# Side-chain swaps in a minibinder against SufT

The target was the putative Fe-S cluster assembly protein SufT, possibly a single domain of it.

Target sequence: MRSHNNTWIETERDVPATVIPSGDDVTLNEGTKVMINQEMGDQFTLRTQRGHLVRIEAEDADAIGREPPSGDDETDATDEELEGPVEDRVWDKLSEVYDPEIPIDVTELGLIYECNVEENDDGNHDVHVEMTLTAPGCGMGDVMAQDAMQKVESLPDVDACDVEIVFNPPWTPDRMSDEARLELGMI

Starting binder sequence: SEREMIEEMAEFMRKQVEKAYEITMDVWDEIVRNGLMGKRRAMKRLFKLQRILKRFKRILKALEEALQ

Predicted structure:
């Protein structure tokens, strides 16, 4: 009951983990005492007795006495789609939208200029997105806007998403995330 | 020669590993300094950088083994 707040637990099997911030791979041997520092839907951050911060994947949640994601995915929504702030879940959906010319999602390209999430009278949310294009004359803007709208509206607590294509200020490659630039060899 | 190309690739990858590590640490420092450890988007960004760093290290290791 108190497993994710100030309570030491023991790992129930050997579990792969990643050290934060270095990214080094380690194995937490069965019986390692950890404290759940944070749950992030798809990952858990844990603190060891030596004070190190590590993360494990949600698929390994059984190692800390939690239920891993079910293999039954015939439902319309997963528990992850219902957990956490709606704004975070909206951004996750936007990260599924890809530019047709650069195989990087619109969030990593820096194409999202505005994302406003407001609670409506029904207790759900209305979303307004301002998005630009890498090339204003490409003609794919309506397709990308429709894709973004449909993906954001697929969230169970979002009633409407309006996506506006804007061109001011013009997009430049400087808006790309550092991770996208690393993957493309730009830095 | 094949060996010379592998040596050049390994040197390029050493630089990429160093860049990825520096950016990862800079992002972590920003997260800590600004109290962002509870922010899903900030931590996901860090985790993606860690995955990139691991991939670069794996590639570098394979190149260095090919030179032995």
């Amino acid at each position: 009951m108190r497993s994710h707040n100030n309570t030491w637990i023991e790992t129930e099997r050997d579990v792969p983990a990643t050290v934060i911030p270095s990214g080094d791979d380690v194995t937490l041997n069965e019986g390692t005492k950890v404290m759940i520092n944070q749950e992030m839907g798809d990952q858990f951050t844990l603190r060891t007795q030596r004070g190190h911060l590590v993360r494990i994947e949600a698929e390994d949640a059984d190692a800390i006495g939690r239920e891993p994601p079910s293999g039954d995915d015939e439902t319309d929504a997963t528990d992850e789609e219902l957990e956490g702030p709606v704004e975070d879940r909206v951004w996750d959906k936007l990260s599924e939208v890809y530019d047709p010319e650069i195989p990087i999602d619109v969030t990593e390209l820096g194409l999202i200029y505005e994302c406003n999430v407001e609670e409506n009278d029904d207790g759900n949310h209305d979303v307004h997105v301002e998005m630009t294009l890498t090339a204003p004359g490409c003609g794919m803007g309506d397709v990308m806007a429709q894709d973004a709208m449909q993906k954001v509206e697929s969230l169970p607590d979002v009633d409407a998403c309006d996506v506006e294509i804007v061109f001011n200020p013009p997009w430049t490659p400087d808006r790309m995330s550092d991770e996208a630039r690393l993957e493309l060899g730009m830095i | 020669s094949e060996r010379e190309m592998i040596e050049e690739m390994a040197e390029f990858m050493r630089k990429q590993v160093e860049k990825a590590y520096e950016i990862t640490m800079d992002v972590w420092d920003e997260i800590v300094r600004n109290g962002l450890m509870g922010k899903r988007r900030a931590m996901k960004r860090l985790f993606k950088l860690q995955r990139i760093l691991k991939r670069f290290k794996r590639i570098l290791k394979a190149l260095e083994e090919a030179l032995q």

All structures and binding changes reported here were predicted by computation, not observed in experiments.

## Trial 1: Q16→E/R45→K

According to the model, Q16→E/R45→K likely weakened binding relative to the starting design, which remained the reference. Binder Q16, in helix 1, had hydrogen-bonded to the backbone of target I187, while R45, in helix 2, had formed a salt bridge with target E179. Glutamate lacks glutamine's hydrogen-bond donor, and lysine offers fewer bonding geometries than arginine. Either could have mattered, but the variant could not be placed reliably on the target.

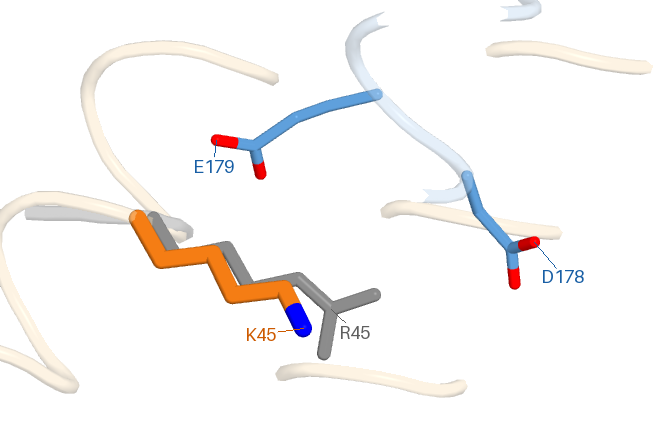
R45→K near target D178 and E179, with the old side chain in gray, the new one in orange and target residues in blue. In every panel, a dashed line is a polar contact in that particular model; only those that persist from model to model count as bonds in the text.

## Trial 2: W28→I/M43→F/F56→Y

The binder bearing W28→I/M43→F/F56→Y was predicted to underperform the reference. In helix 1, W28 had covered target I20, P21 and L53, a hydrophobic patch that the smaller isoleucine may not span. In helix 2, M43 had rested on target M40, and F56 had grazed target L182. No dependable binding mode emerged to distinguish the swaps.

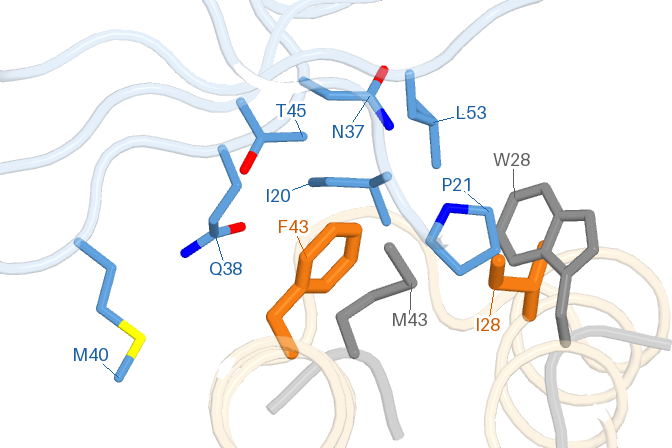
W28→I and M43→F near target I20, P21, M40 and L53.

## Trial 3: R45→H/K54→L

R45→H/K54→L probably made a weaker binder. Both swaps removed a positive charge from helix 2: R45 had paired with target E179, and K54 had paired with target D25 and hydrogen-bonded to target T18. Losing these partners for acidic residues was a plausible cause, although the variant's placement was uncertain.

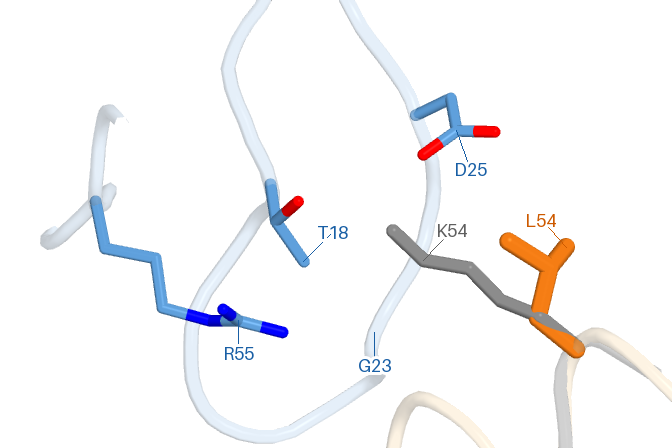
K54→L, laid onto the earlier design's pose, near target T18, G23, D25 and R55.

## Trial 4: Q16→W/M43→W

Once Q16→W/M43→W was made, the binder was expected to grip the target more loosely than the reference did. W16 lay against target G185 and gave up the backbone hydrogen bond to target I187. W43 kept the contact with target M40, reached target I20 and hydrogen-bonded to target Q38. Binder K48 also gained a salt bridge to target D105. The additions evidently did not compensate, perhaps for the lost bond or the extra bulk.

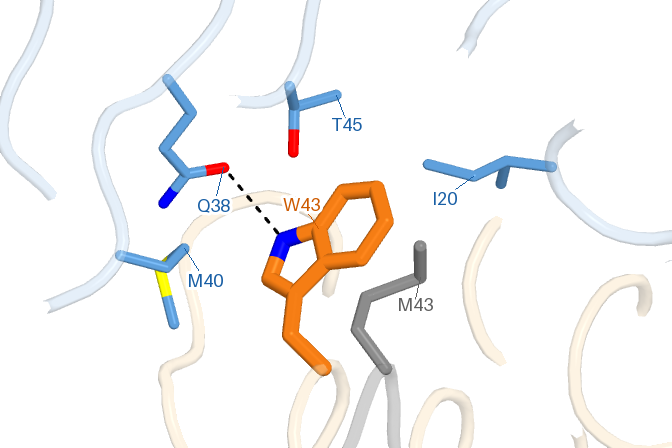
M43→W near target I20, Q38, M40 and T45.

## Trial 5: K15→R/I23→M/R40→H

By the model's account, K15→R/I23→M/R40→H likely enhanced binding, and this variant became the reference. In helix 1, M23 kept isoleucine's contacts with target D178 and L182 and extended to target I187, as suits a longer, flexible hydrophobic chain. At the start of helix 2, H40 exchanged arginine's salt bridge with target D92 for packing against target M40. Position 15 made no lasting contact in either form. Broader packing may explain the gain, but no swap was tested alone.

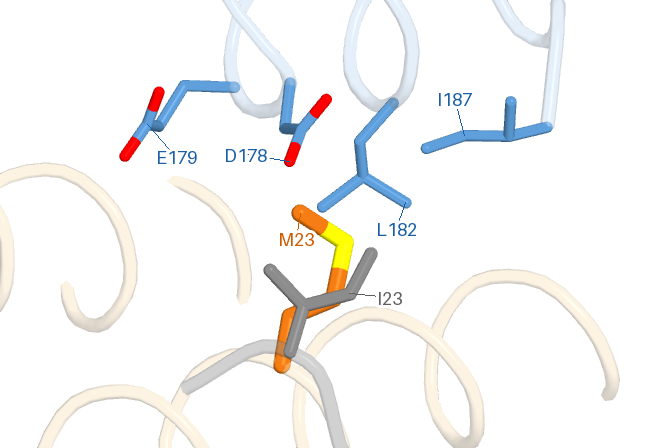
I23→M near target D178, E179, L182 and I187.

## Trial 6: L46→F/K48→Y

The binder carrying L46→F/K48→Y was predicted to outperform the reference, and both helix 2 swaps were carried forward. L46 had only brushed target I20, whereas the larger F46 lay against target I20 and P21. Y48 gave up lysine's salt bridges to target D105 and E108, but kept the packing on target E108 and E179 and added packing and a hydrogen bond with target E183. Tyrosine may suit this acidic surface because its ring covers the glutamate stems while its hydroxyl can bond to a carboxylate.

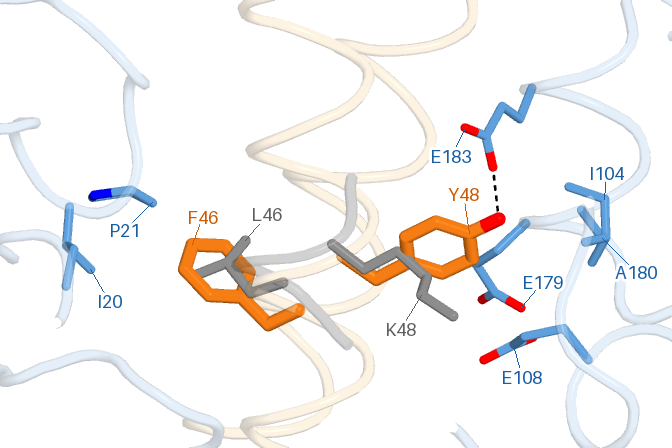
K48→Y and L46→F near target I20, P21, E108, E179 and E183.

## Trial 7: R45→N/F46→H/I52→L

R45→N/F46→H/I52→L was judged probably a much weaker binder, and the model found no convincing arrangement for the complex. All three swaps lay in helix 2. N45 could not reproduce the salt bridge to target E179, and H46 was more polar than the phenylalanine that had covered target I20 and P21. L52 reshaped a side chain that had fitted against target L182 and E183. Their separate contributions remained unknown.

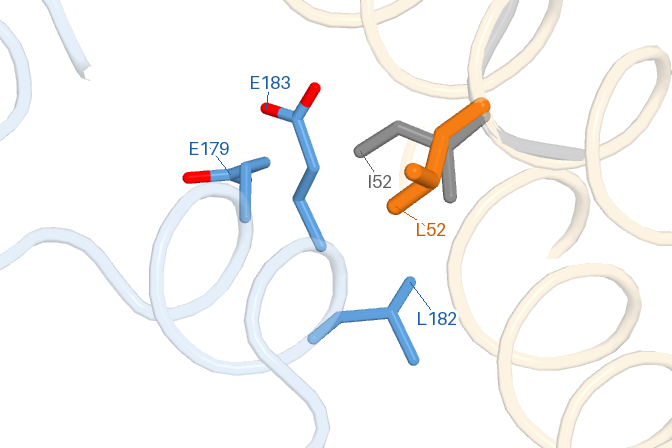
I52→L, laid onto the earlier design's pose, near target E179, L182 and E183.

## Trial 8: M43→L/I52→D

With M43→L/I52→D in place, the binder was expected to hold the target far more loosely than the reference did. Leucine was a shorter, branched substitute for the methionine touching target M40. Aspartate put a negative charge where isoleucine had met target L182 and E183, which could both sacrifice hydrophobic packing and repel the glutamate. This remained an inference, since the variant had no trustworthy pose.

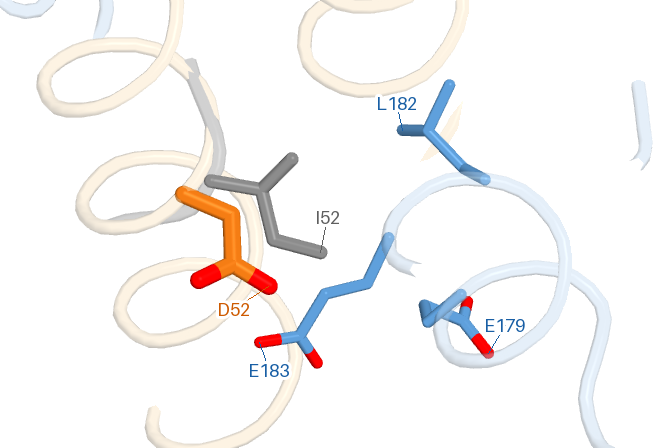
I52→D, laid onto the earlier design's pose, near target E179, L182 and E183.

## Trial 9: K39→R/F46→W

The model indicated that K39→R/F46→W likely diminished binding. Position 39, in the binder's loop, had no persistent contact before or after. W46 touched target I20 and P21, as phenylalanine had. Binder Y21 gained contact with target S22, but R45 stopped packing on target E179, F47 left target I20, and Q50 lost its hydrogen bond to target R55. The larger ring may have displaced its neighbors.

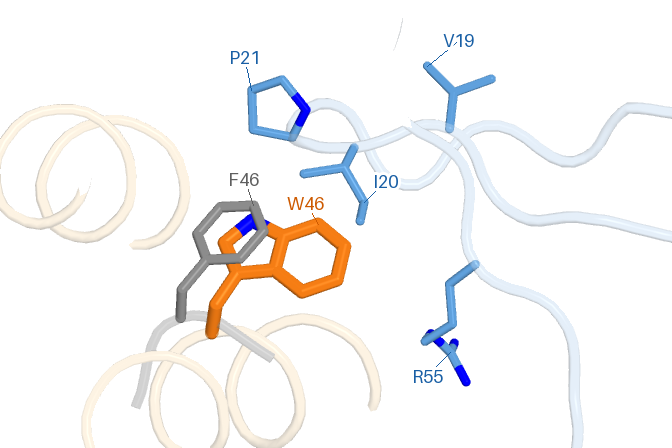
F46→W near target V19, I20, P21 and R55.

## Trial 10: K39→N/Y48→K

The binder bearing K39→N/Y48→K was predicted to fall far short of the reference. N39 made only glancing contact with target Q38. The restored K48 packed against target E108 alone, without tyrosine's contact with target E179 or its packing and hydrogen bond with target E183. These losses pointed to position 48 and suggested that a complementary charge could not stand in for tyrosine's fit.

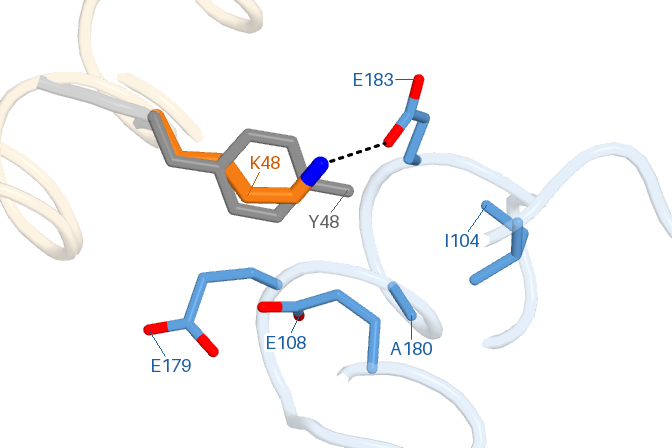
Y48→K near target E108, E179 and E183.

## Trial 11: I52→H/K54→Y

I52→H/K54→Y probably produced a far weaker binder. H52 introduced a polar ring where isoleucine had packed on target L182 and E183. Y54 removed the charge that had paired with target D25, replacing a lysine that had also hydrogen-bonded to target T18. Contacts on both sides of helix 2 were thus at stake, but the predicted complex was too uncertain to show which gave way.

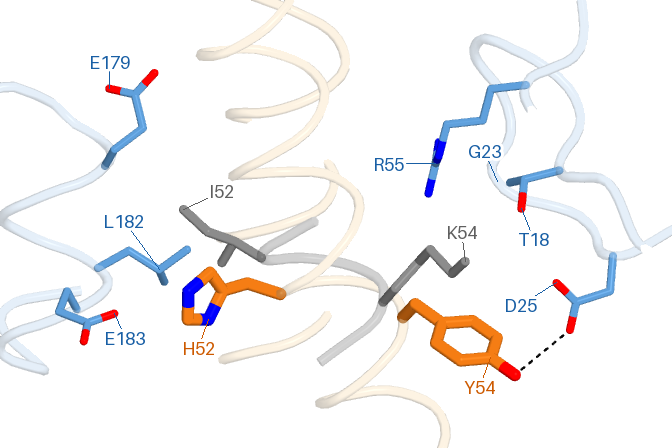
K54→Y and I52→H near target T18, D25, L182 and E183.

## Trial 12: Y48→F/R51→P

After Y48→F/R51→P, the binder was expected to grip much less tightly than the reference. F48 still covered target E108 and E179 but, lacking the hydroxyl, lost the hydrogen bond to target E183, and the packing there as well. R51 had only skimmed target Q43 and R55, and P51 made no stable contact. Proline also tends to kink a helix, so distortion of helix 2 could have contributed and might explain why contacts shifted elsewhere.

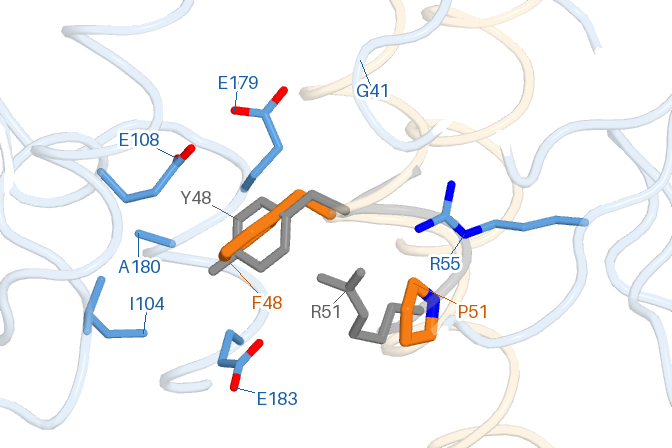
Y48→F and R51→P near target R55, E108, E179 and E183.

## Trial 13: F47→D/Y48→E

According to the model, F47→D/Y48→E likely weakened binding greatly. D47 formed a salt bridge with target R55 but surrendered phenylalanine's packing across target I20, M40, Q43 and R55. E48 lost tyrosine's contacts and brought a negative charge close to target E183. The new ion pair apparently could not offset that repulsion and the removal of both rings from the middle of helix 2.

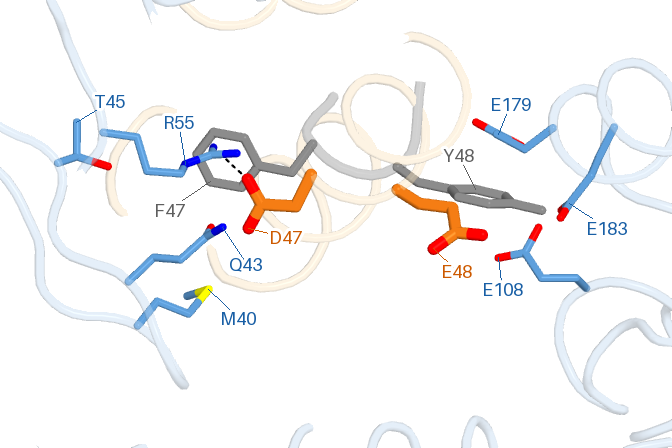
Y48→E and F47→D near target M40, R55, E108 and E183.

## Trial 14: M43→W/Q50→W/I52→H

The binder carrying M43→W/Q50→W/I52→H was predicted to do far worse than the reference. W43 retained contact with target M40. W50, in helix 2, kept glutamine's hydrogen bonds to the backbone of target V19 and P21 and spread over target T18 to P21, G23 and R55, although the hydrogen bond to that arginine disappeared. H52 touched target E183 but no longer L182, and binder K54 switched from target D25 to E57. Lost hydrophobic packing at position 52 may have contributed, but the contacts did not clearly explain so large a drop.

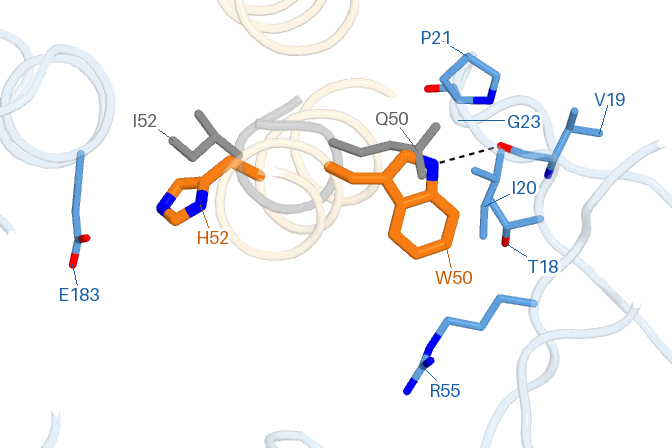
Q50→W and I52→H near target V19, P21, R55 and E183.

## Trial 15: A20→K/Y48→F

A20→K/Y48→F was rated probably a much poorer binder, with no well-defined position on the target. In helix 1, A20 had sat just within reach of target L182, where a long, charged lysine might be hard to accommodate. F48 again lacked the hydroxyl needed to bond to target E183. The result agreed with trial 12, though neither trial isolated that swap.

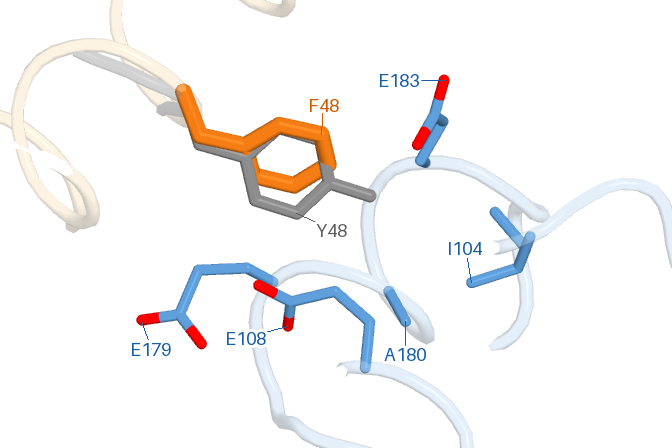
Y48→F, laid onto the earlier design's pose, near target E108, E179 and E183.

## Trial 16: K39→N/Q50→H

Once K39→N/Q50→H was made, the binder was expected to grip more tightly than the reference, which it replaced. N39 had no sustained target contact. H50 kept the backbone hydrogen bond to target V19 and lay against target T18, P21 and G23, giving up glutamine's bonds to target P21 and R55. Binder A20 and M37 gained packing on target L182 and E39, respectively, while F47 left target I20 and Q43, and K54 moved from target D25 to E57. A compact ring able to donate a hydrogen bond may suit this site. Because K39→N also appeared in trial 10, position 48 looked the likelier cause of that earlier decline.

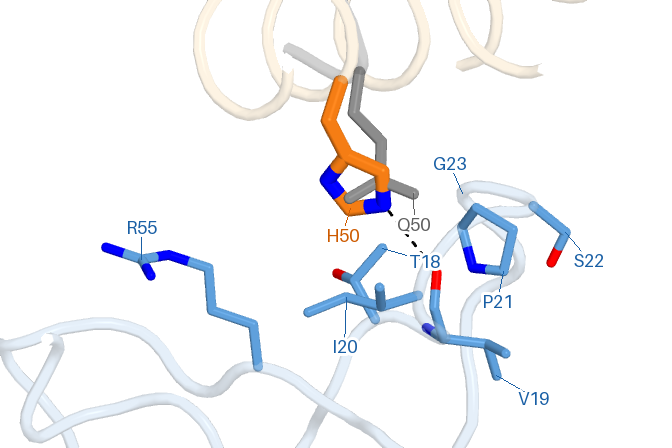
Q50→H near target T18, V19, P21 and G23.

## Trial 17: M37→E/F47→N/L53→R

By the model's account, M37→E/F47→N/L53→R likely reduced binding, and the swaps were not kept. In the loop, E37 lost methionine's contact with target E39 and only grazed target Q38. N47 hydrogen-bonded to target R55 in place of packing on target M40 and R55. R53, in helix 2, turned a marginal contact into a hydrogen bond with the backbone of target S22. Meanwhile, binder H50 lost its hold on target V19 and P21. As in trial 13, new polar contacts seemed not to repay the lost packing.

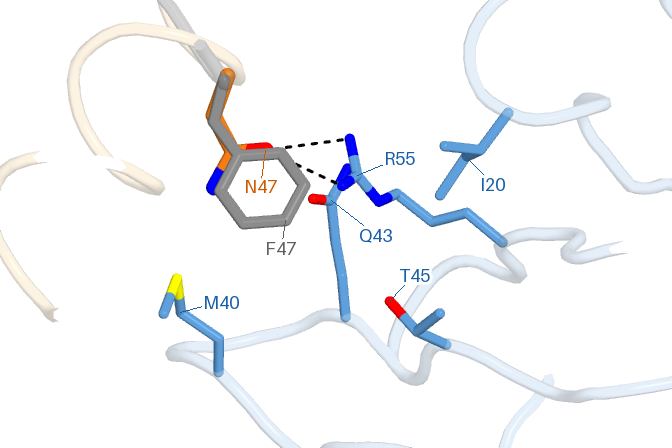
F47→N near target I20, M40, Q43 and R55.

## Resulting design

The best design came from trial 16 and carried K15→R/I23→M/K39→N/R40→H/L46→F/K48→Y/Q50→H. It was predicted to bind far better than the starting design, with a confidently modelled interface.

Final binder sequence: SEREMIEEMAEFMRRQVEKAYEMTMDVWDEIVRNGLMGNHRAMKRFFYLHRILKRFKRILKALEEALQ

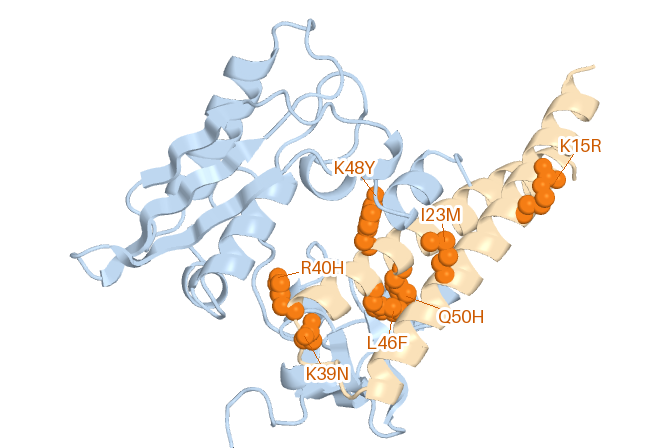
The whole final complex, with the target in pale blue, the binder in pale orange and side chains that differ from the start as orange spheres.

## What the predictions favor against SufT

The predictions favor aromatic coverage of the target surface around I20, P21 and M40. Binder W28 and F46 covered the target's I20–P21 loop, F47 lay on target M40 and R55, and H50 combined ring packing with a bond to the backbone of target V19. Flexible M43 also rested on target M40. More bulk was not itself rewarded, since every variant introducing tryptophan at 16, 43, 46 or 50 was predicted to bind less well.

Around target E179, L182, E183 and I187, they favor hydrophobic packing alongside polar bonds. This means methionine at binder position 23, small alanine at 20, isoleucine at 52 and tyrosine with its hydroxyl at 48, together with a hydrogen-bond donor such as Q16. Basic residues match the target's acidic groups: binder R41 paired with target E87 and D88, K44 with D92, R45 with E179, R51 and R55 with E183, K54 with E57, and K57 with D24.

The predictions argue against acidic residues at binder positions 48 and 52, small polar residues at 47, proline within helix 2, and replacing R45 or K54. Because every trial combined swaps, these preferences are inferences from patterns across variants.